A single arginine projects from a loop of the target site, among residues contributed by several strands and a helix. The target is endoribonuclease YbeY from the Patescibacteria group, and the design is a minibinder of 64 residues.

Target sequence: MSTISISHTIRNPWDTAGFEEIVRHILGPRYSVSIVLIGDTVAKKLNKQYRNKTSPANILTFPLTKNEAEIFLNVAGIKREAHRFGFTPSQHGRFLLIHGCLHLKGHTHGSTMERAEERALKKFAIR

Starting binder: MITFKVETPRGEKEASALFHKAGKNIVRLIILPDPEDDDATIFTLNKEQARALYEYLKKELGEQ

Predicted starting complex, target first:
């Protein structure tokens, strides 16, 4: 049985209802994911340490094995960016999780990935 | 996550730490000594190193 864990370093994390369903739908029942809700400080540190970049990322996805990955979601950055997509922060968080899972599944950027994102967003954004 | 009350030059603050199993052989230790400062420490340990840390702490606390 795969494990989907959700933890946080921030004081006031979002409601993460539906995150497990998203992961299982996109990645399947055998894929284990650790999701951590972080802020700008941890995001910046991770981005510099592992990607050699100085800005905080809104999502960082680390494939670990064929069936294991680690995902960091930067709540502060997601809140700042959400309006550009016409989303609430919660919707944007789910959108980024969907995007991260599709990348882990092996999708590349393009029309196929955009259609998969739209279908997944429609399915999970209301729930 | 664990939180601690810590005395700092700016008064009492609430530090936090997260021990996080990222995968079967990867553990992250994320420490935020002052949530108002832009400061964090992230250690990545394998399973063996995490076990070693646990045994060291157990010994230092007088536990067998």
């Amino acid at each position: 049985m795969s494990t989907i864990s959700i933890s946080h370093t921030i004081r006031n994390p979002w409601d993460t209802a539906g995150f497990e369903e998203i992961v299982r739908h996109i990645l399947g029942p055998r894929y284990s994911v650790s999701i951590v809700l972080i802020g700008d400080t941890v995001a910046k540190k991770l981005n510099k340490q592992y990607r050699n970049k100085t800005s905080p990322a809104n999502i960082l996805t680390f494939p670990l094995t064929k069936n294991e990955a680690e995902i960091f979601l930067n709540v502060a950055g997601i809140k700042r960016e959400a309006h550009r997509f016409g989303f609430t922060p919660s919707q944007h968080g789910r959108f980024l999780l969907i995007h991260g899972c599709l990348h882990l599944k092996g999708h590349t950027h393009g029309s196929t990935m955009e259609r998969a994102e739209e279908r997944a967003l429609k399915k999970f954004a209301i729930r | 996550m664990i939180t601690f009350k810590v005395e700092t030059p700016r008064g009492e603050k609430e530090a936090s730490a997260l021990f996080h199993k990222a995968g079967k052989n990867i553990v992250r230790l994320i420490i935020l000594p002052d949530p108002e400062d832009d400061d964090a420490t992230i250690f990545t340990l394998n399973k063996e190193q995490a076990r070693a840390l646990y045994e060291y702490l157990k010994k230092e606390l007088g536990e067998q």

All structures and outcomes here are computed predictions about the interface, not measurements. Every mutation is in the binder, and each mutant is built from and compared with the parent sequence, the best design up to that point. The starting binder has no reliable predicted placement on the target.

## Mutant 1: G23A and L32E

With G23A and L32E, the predicted association with the target stays about the same. The mutations add a methyl group to the binder's second strand and a negative charge to its third. Neither design docks convincingly, so there are no contacts to compare, and the parent sequence is unchanged.

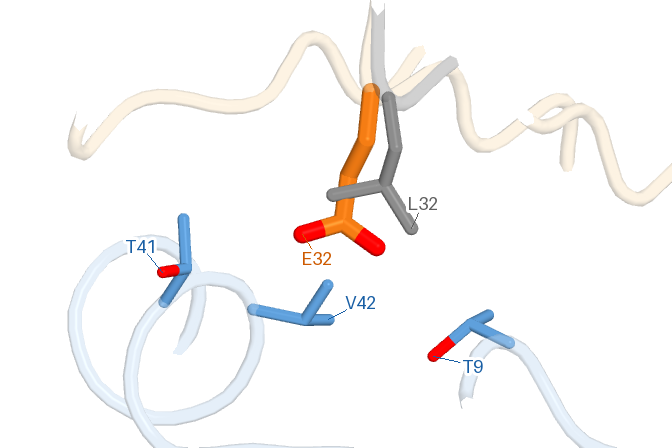
L32E near target T9, T41 and V42, with the old side chain in gray, the new one in orange and target residues in blue. Here and below, any dashes link polar atoms that lie close in one sampled model; the text counts only contacts that most of the models share.

## Mutant 2: K21Y and G23A

The mutant carrying K21Y and G23A is predicted to associate more readily than the parent sequence. A defined binding mode appears, with both second-strand positions taking part. Binder Y21 makes a backbone hydrogen bond to target S34, and binder A23 rests against target L64 and E68.

Alanine offers a small nonpolar surface that glycine lacks, and tyrosine suits a strand, so the pair may steady this part of the binder. G23A brought no gain alongside L32E, but neither mutation is tested alone. Both are carried forward.

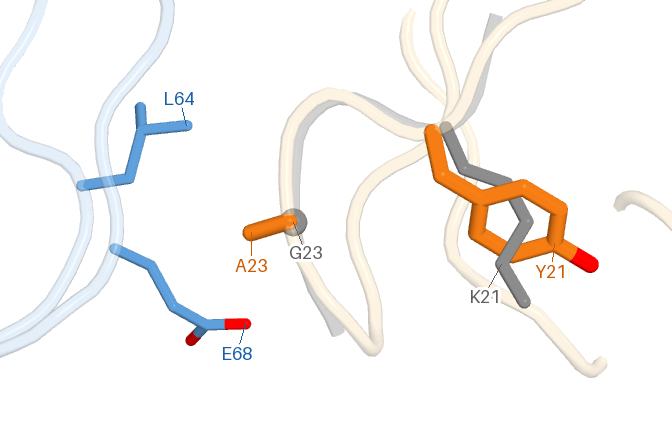
G23A and K21Y, shown with target L64 and E68.

## Mutant 3: L32Y and D39W

The thing to know about L32Y with D39W is that the pair greatly weakens the modelled interaction. In the parent sequence, third-strand L32 lies against target T41 and V42, while loop residue D39 forms a salt bridge with target K45. The mutant has no dependable placement. Two large rings may be hard to fit against the target helix, and both are discarded.

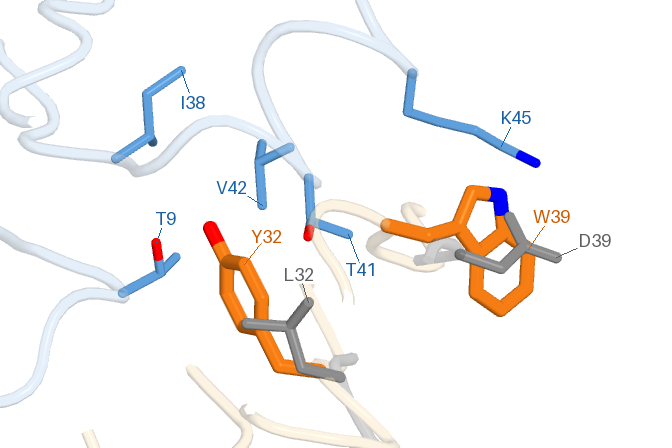
D39W and L32Y laid onto the parent's pose, near target T41, V42 and K45.

## Mutant 4: L32Y and A40E

For L32Y and A40E, the predicted binding verdict is much worse. Tyrosine again replaces the leucine facing target T41 and V42, and glutamate replaces a loop alanine whose backbone hydrogen-bonds to target K45. An acid near lysine looks attractive, yet the defined binding mode disappears. L32Y is a suspect because it recurs, though it is never isolated. Neither mutation is kept.

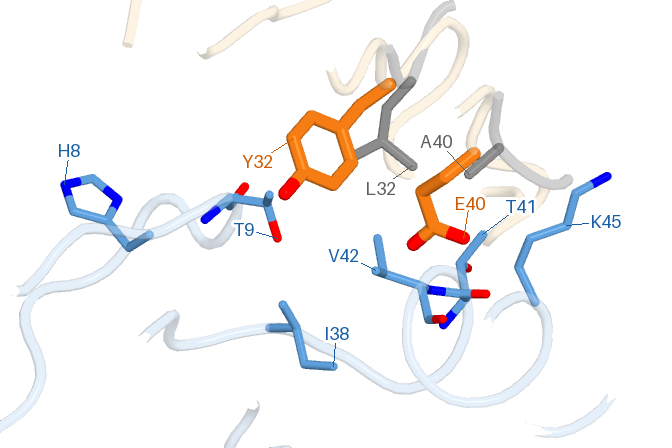
L32Y and A40E laid onto the parent's pose, near target T9, T41, V42 and K45.

## Mutant 5: D39N and I42T

With D39N and I42T, the computed association deteriorates sharply. D39N removes the charge that pairs with target K45. I42T puts a smaller, polar side chain on the fourth strand, where isoleucine touches target K45 and L46. Losing that nonpolar surface could explain why the binder no longer docks reliably, but the two effects cannot be separated. The parent sequence stays.

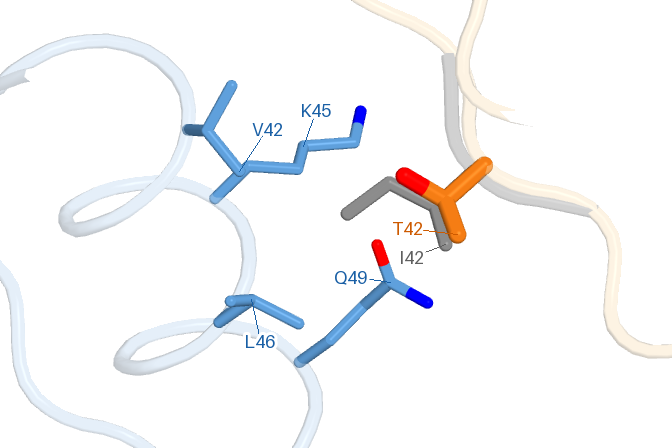
I42T laid onto the parent's pose, beside target V42, K45, L46 and Q49.

## Mutant 6: I26E and R28I

The I26E and R28I mutant is expected to associate far less readily than the parent sequence. On the binder's third strand, I26 contacts target L64, and R28 lies along target E70 and forms a salt bridge with it. The mutations put a charge opposite the leucine and a hydrocarbon opposite the glutamate, plausibly spoiling both matches. No clear placement survives, and the pair is dropped.

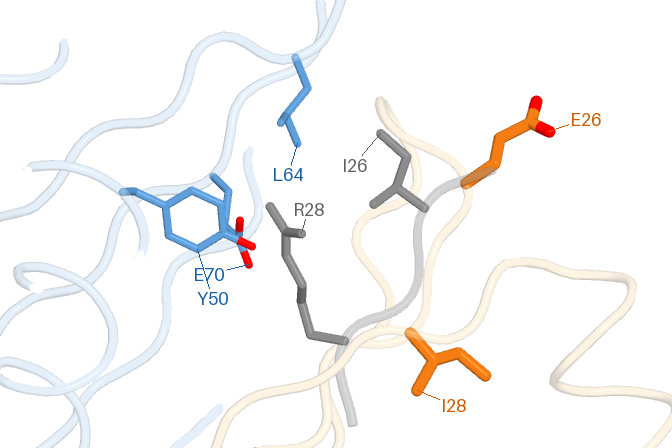
R28I and I26E laid onto the parent's pose, with target Y50, L64 and E70.

## Mutant 7: A22V and P35L

Together, A22V and P35L severely weaken the predicted interaction. In the parent sequence, second-strand A22 sits against target E70 and loop residue P35 against target R11, whereas the mutant's position is uncertain. Valine's branch may crowd the glutamate, although the altered loop could also contribute. Neither mutation goes forward.

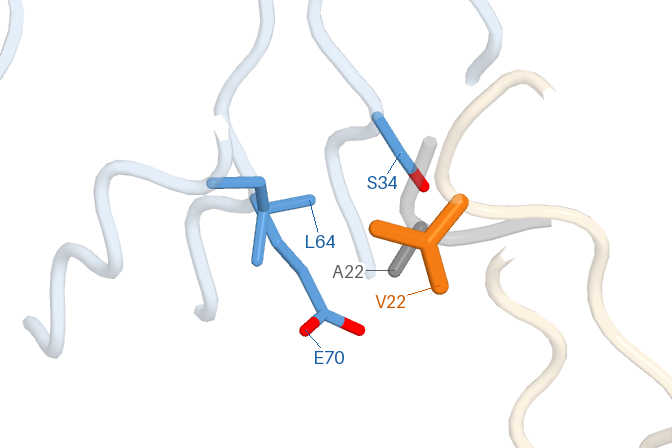
A22V with target S34, L64 and E70.

## Mutant 8: L18M and L32M

The verdict on L18M and L32M is a large loss in predicted binding. Binder L18, on the second strand, covers target S7 and T9, and binder L32 meets target T41 and V42. With two methionines, the binder finds no settled position. Methionine is also nonpolar but is unbranched and more flexible, so shape may matter at one or both sites. The leucines are retained.

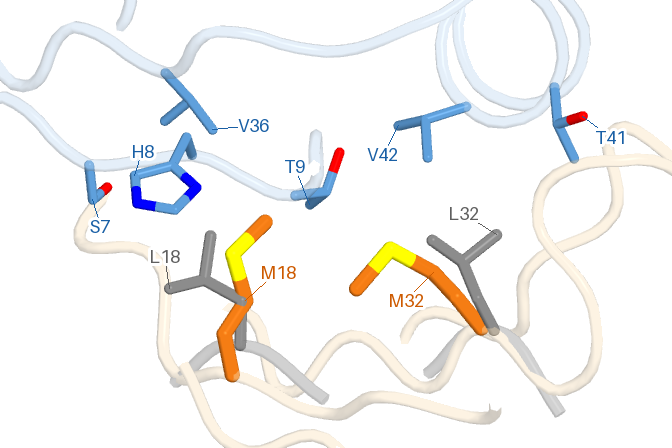
L18M and L32M laid onto the parent's pose, near target S7, T9, T41 and V42.

## Mutant 9: H20R and K24Y

With H20R and K24Y, the modelled association falls steeply. Binder H20, on the second strand, hydrogen-bonds to target S34 and E70 and nestles against target V36 and E70. Binder K24, in the following loop, bonds through its backbone to target E68. The mutant cannot be placed reliably and is set aside. A backbone bond need not depend on the side chain, so suspicion leans toward replacing the compact histidine with a long arginine.

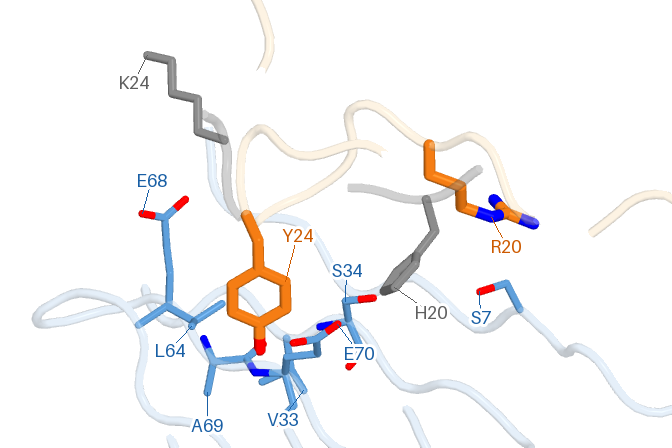
H20R and K24Y laid onto the parent's pose, near target S34, E68 and E70.

## Mutant 10: A23I

The A23I mutant is predicted to associate much less readily than the parent sequence. Alanine fits against target L64 and E68, and this one substitution is enough to lose the defined binding mode. The space probably accepts a methyl group but not a bulky, branched side chain. Alanine stays.

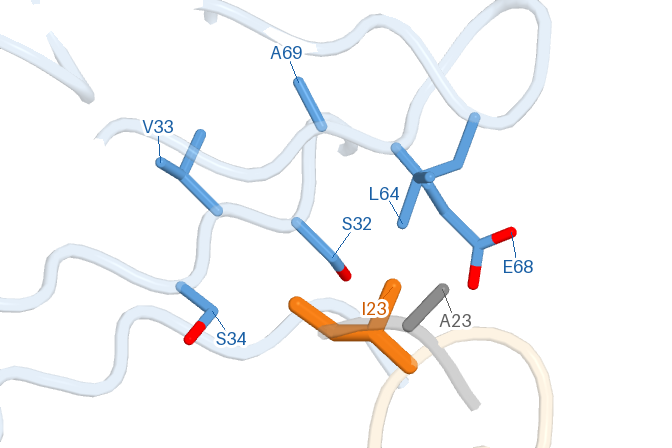
A23I among target S34, L64, E68 and A69.

## Mutant 11: M1S and H20M

What M1S and H20M do is weaken the computed interaction considerably. The binder's terminal M1 leans on target H8 and T9, and serine offers less surface there. At binder position 20, methionine cannot reproduce histidine's hydrogen bonds to target S34 and E70. Either loss could account for the lack of convincing docking, and the parent sequence stands.

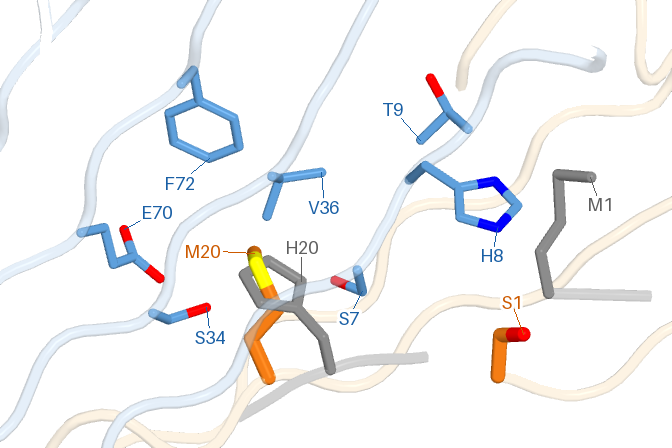
H20M and M1S with target H8, T9, S34, V36 and E70.

## Mutant 12: R28S

For R28S, the predicted verdict is far poorer binding. Serine is too short to lie along target E70 as arginine does, and it has no charge for the salt bridge. The mutant has no reliable placement and is rejected. This single mutation agrees with the earlier pair containing R28I, suggesting that the position needs reach, positive charge or both.

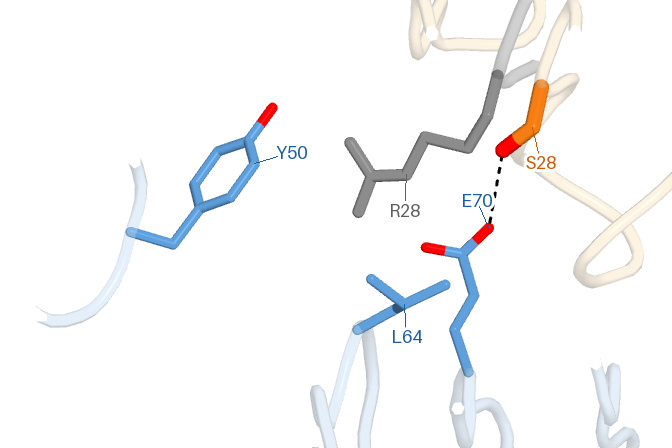
R28S with target Y50, L64 and E70.

## Mutant 13: P33I and D34Y

With P33I and D34Y, the predicted association improves. Binder position 33, ending the third strand, has no lasting target contact before or after. In the adjoining loop, D34 also has none, but Y34 hydrogen-bonds to the backbone of target T9 and lies against target R11.

An aromatic ring is a good partner for arginine's flat charged group, which may explain the gain, though removing proline could also reshape the loop. Meanwhile, binder E14 stops packing against target R11, and binder L32 loses target T41 and V42. Both mutations join the parent sequence.

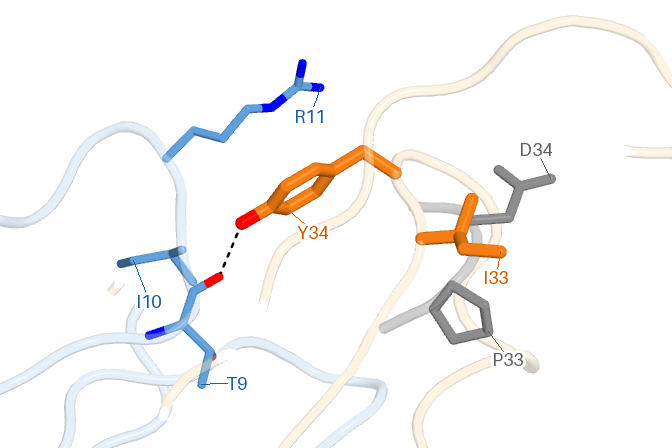
D34Y and P33I near target T9, I10 and R11, with the old binder laid onto the new pose.

## Mutant 14: H20F

The H20F mutant is expected to associate less readily than the new parent sequence. Phenylalanine keeps the contact with target V36 and reaches target F72, but gives up the packing against target E70 and the hydrogen bonds to target S34 and E70. A ring apparently fits here, while histidine's nitrogens supply something that nonpolar contact does not replace. Histidine is retained.

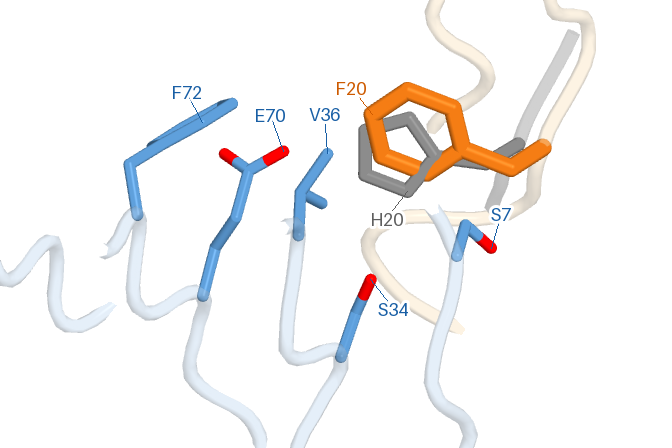
H20F among target S34, V36, E70 and F72.

## Mutant 15: Y34D and I42V

The point about Y34D with I42V is that the pair weakens the predicted interaction. Restoring aspartate removes tyrosine's contacts with target T9 and R11, whereas valine still touches target L46 as isoleucine does. Elsewhere, binder L32 shifts from target T9 to T41, and binder D38 gains a salt bridge with target K44. The lost tyrosine is the likelier cause, although the smaller valine may contribute. Neither mutation is adopted.

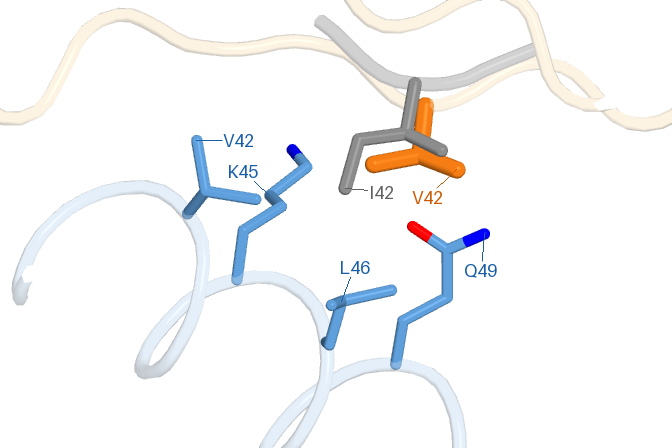
I42V beside target V42, K45, L46 and Q49.

## Mutant 16: L32E and D39S

The verdict on L32E and D39S is improved binding in the model. Binder L32 now rests on target T9, and glutamate turns that contact into a hydrogen bond. Binder D39 no longer has a stable partner in this parent sequence, and serine only grazes target T41. Neighbouring binder A40 gains contact with target V42.

A polar partner may suit the threonine, and a smaller loop residue may let the binder settle against the helix. Both mutations are kept. L32E brought no gain in the first mutant, a reminder that a mutation is judged together with the sequence around it.

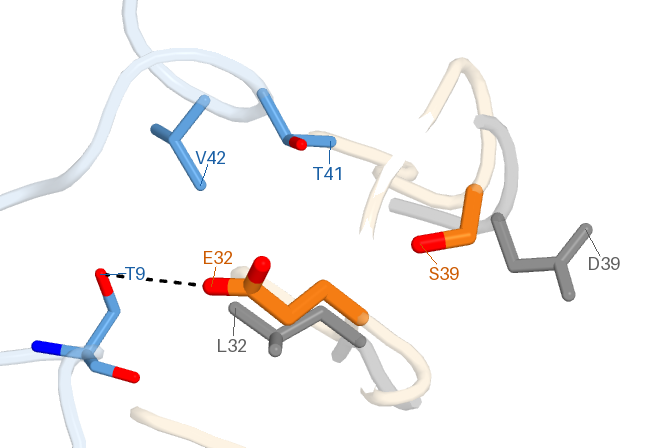
L32E and D39S with target T9, T41 and V42.

## Mutant 17: P35N

With P35N, the computed association improves. The loop proline has no persistent target contact in this parent sequence, and asparagine merely brushes target R11, while binder E32 gains packing against target V42. These small changes do not clearly explain the result, though a more flexible loop might help nearby residues settle. The mutation is kept.

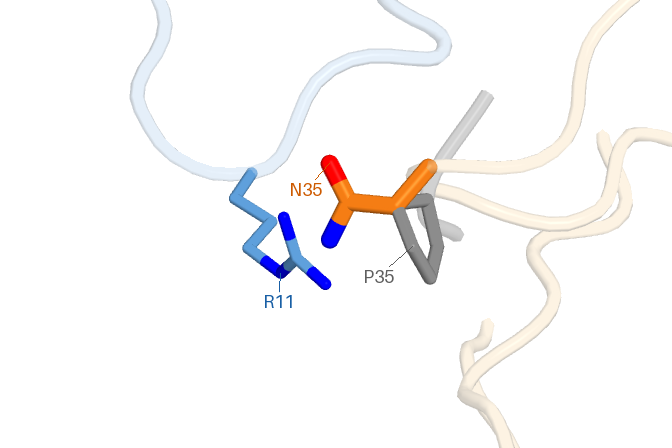
P35N beside target R11.

## The resulting design

Mutant 17 is the best design overall. It carries K21Y, G23A, L32E, P33I, D34Y, P35N and D39S, has a confidently modelled interface, and is predicted to bind far better than the starting binder.

Final binder: MITFKVETPRGEKEASALFHYAAKNIVRLIIEIYNEDDSATIFTLNKEQARALYEYLKKELGEQ

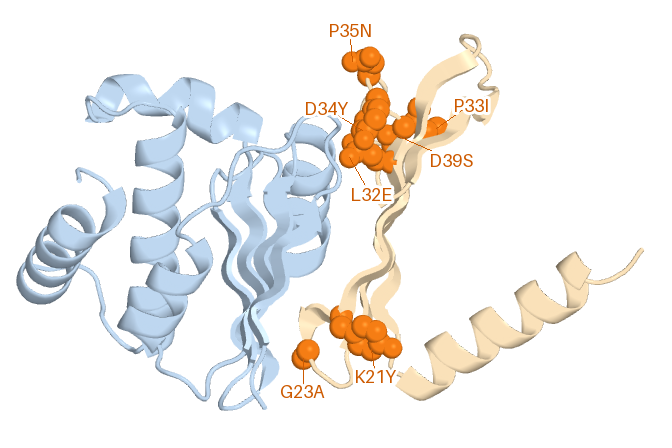
The whole final complex, with the target in pale blue, the binder in pale orange and side chains that differ from the start as orange spheres.

## What this target wants

The predictions favor a binder sheet that gives target E70 two polar partners: histidine at position 20, which also bonds to target S34, and arginine at 28, which also bonds to target Y50. Nearby, they favor alanine at binder position 23 and probably 22, with nonpolar I26 against target L64.

Along the target helix, binder I30, A40 and I42 supply nonpolar packing, and binder T44 hydrogen-bonds to target Y50. Around the target loop bearing T9 and R11, the favored design combines packing from binder M1 and L18, hydrogen bonds from S16, E32 and the aromatic Y34, and a salt bridge from E14. Binder positions 14, 16, 30 and 44 are never mutated, so their roles rest on the modelled contacts alone. In this final setting, asparagine is preferred to proline at binder position 35.

The clearest things to avoid, according to the predictions, are bulk at binder position 23, a short neutral side chain at 28 and the loss of histidine at 20. Paired mutations argue more tentatively against tyrosine or methionine at 32, a charge at 26, aspartate at 34 and a smaller side chain at 42.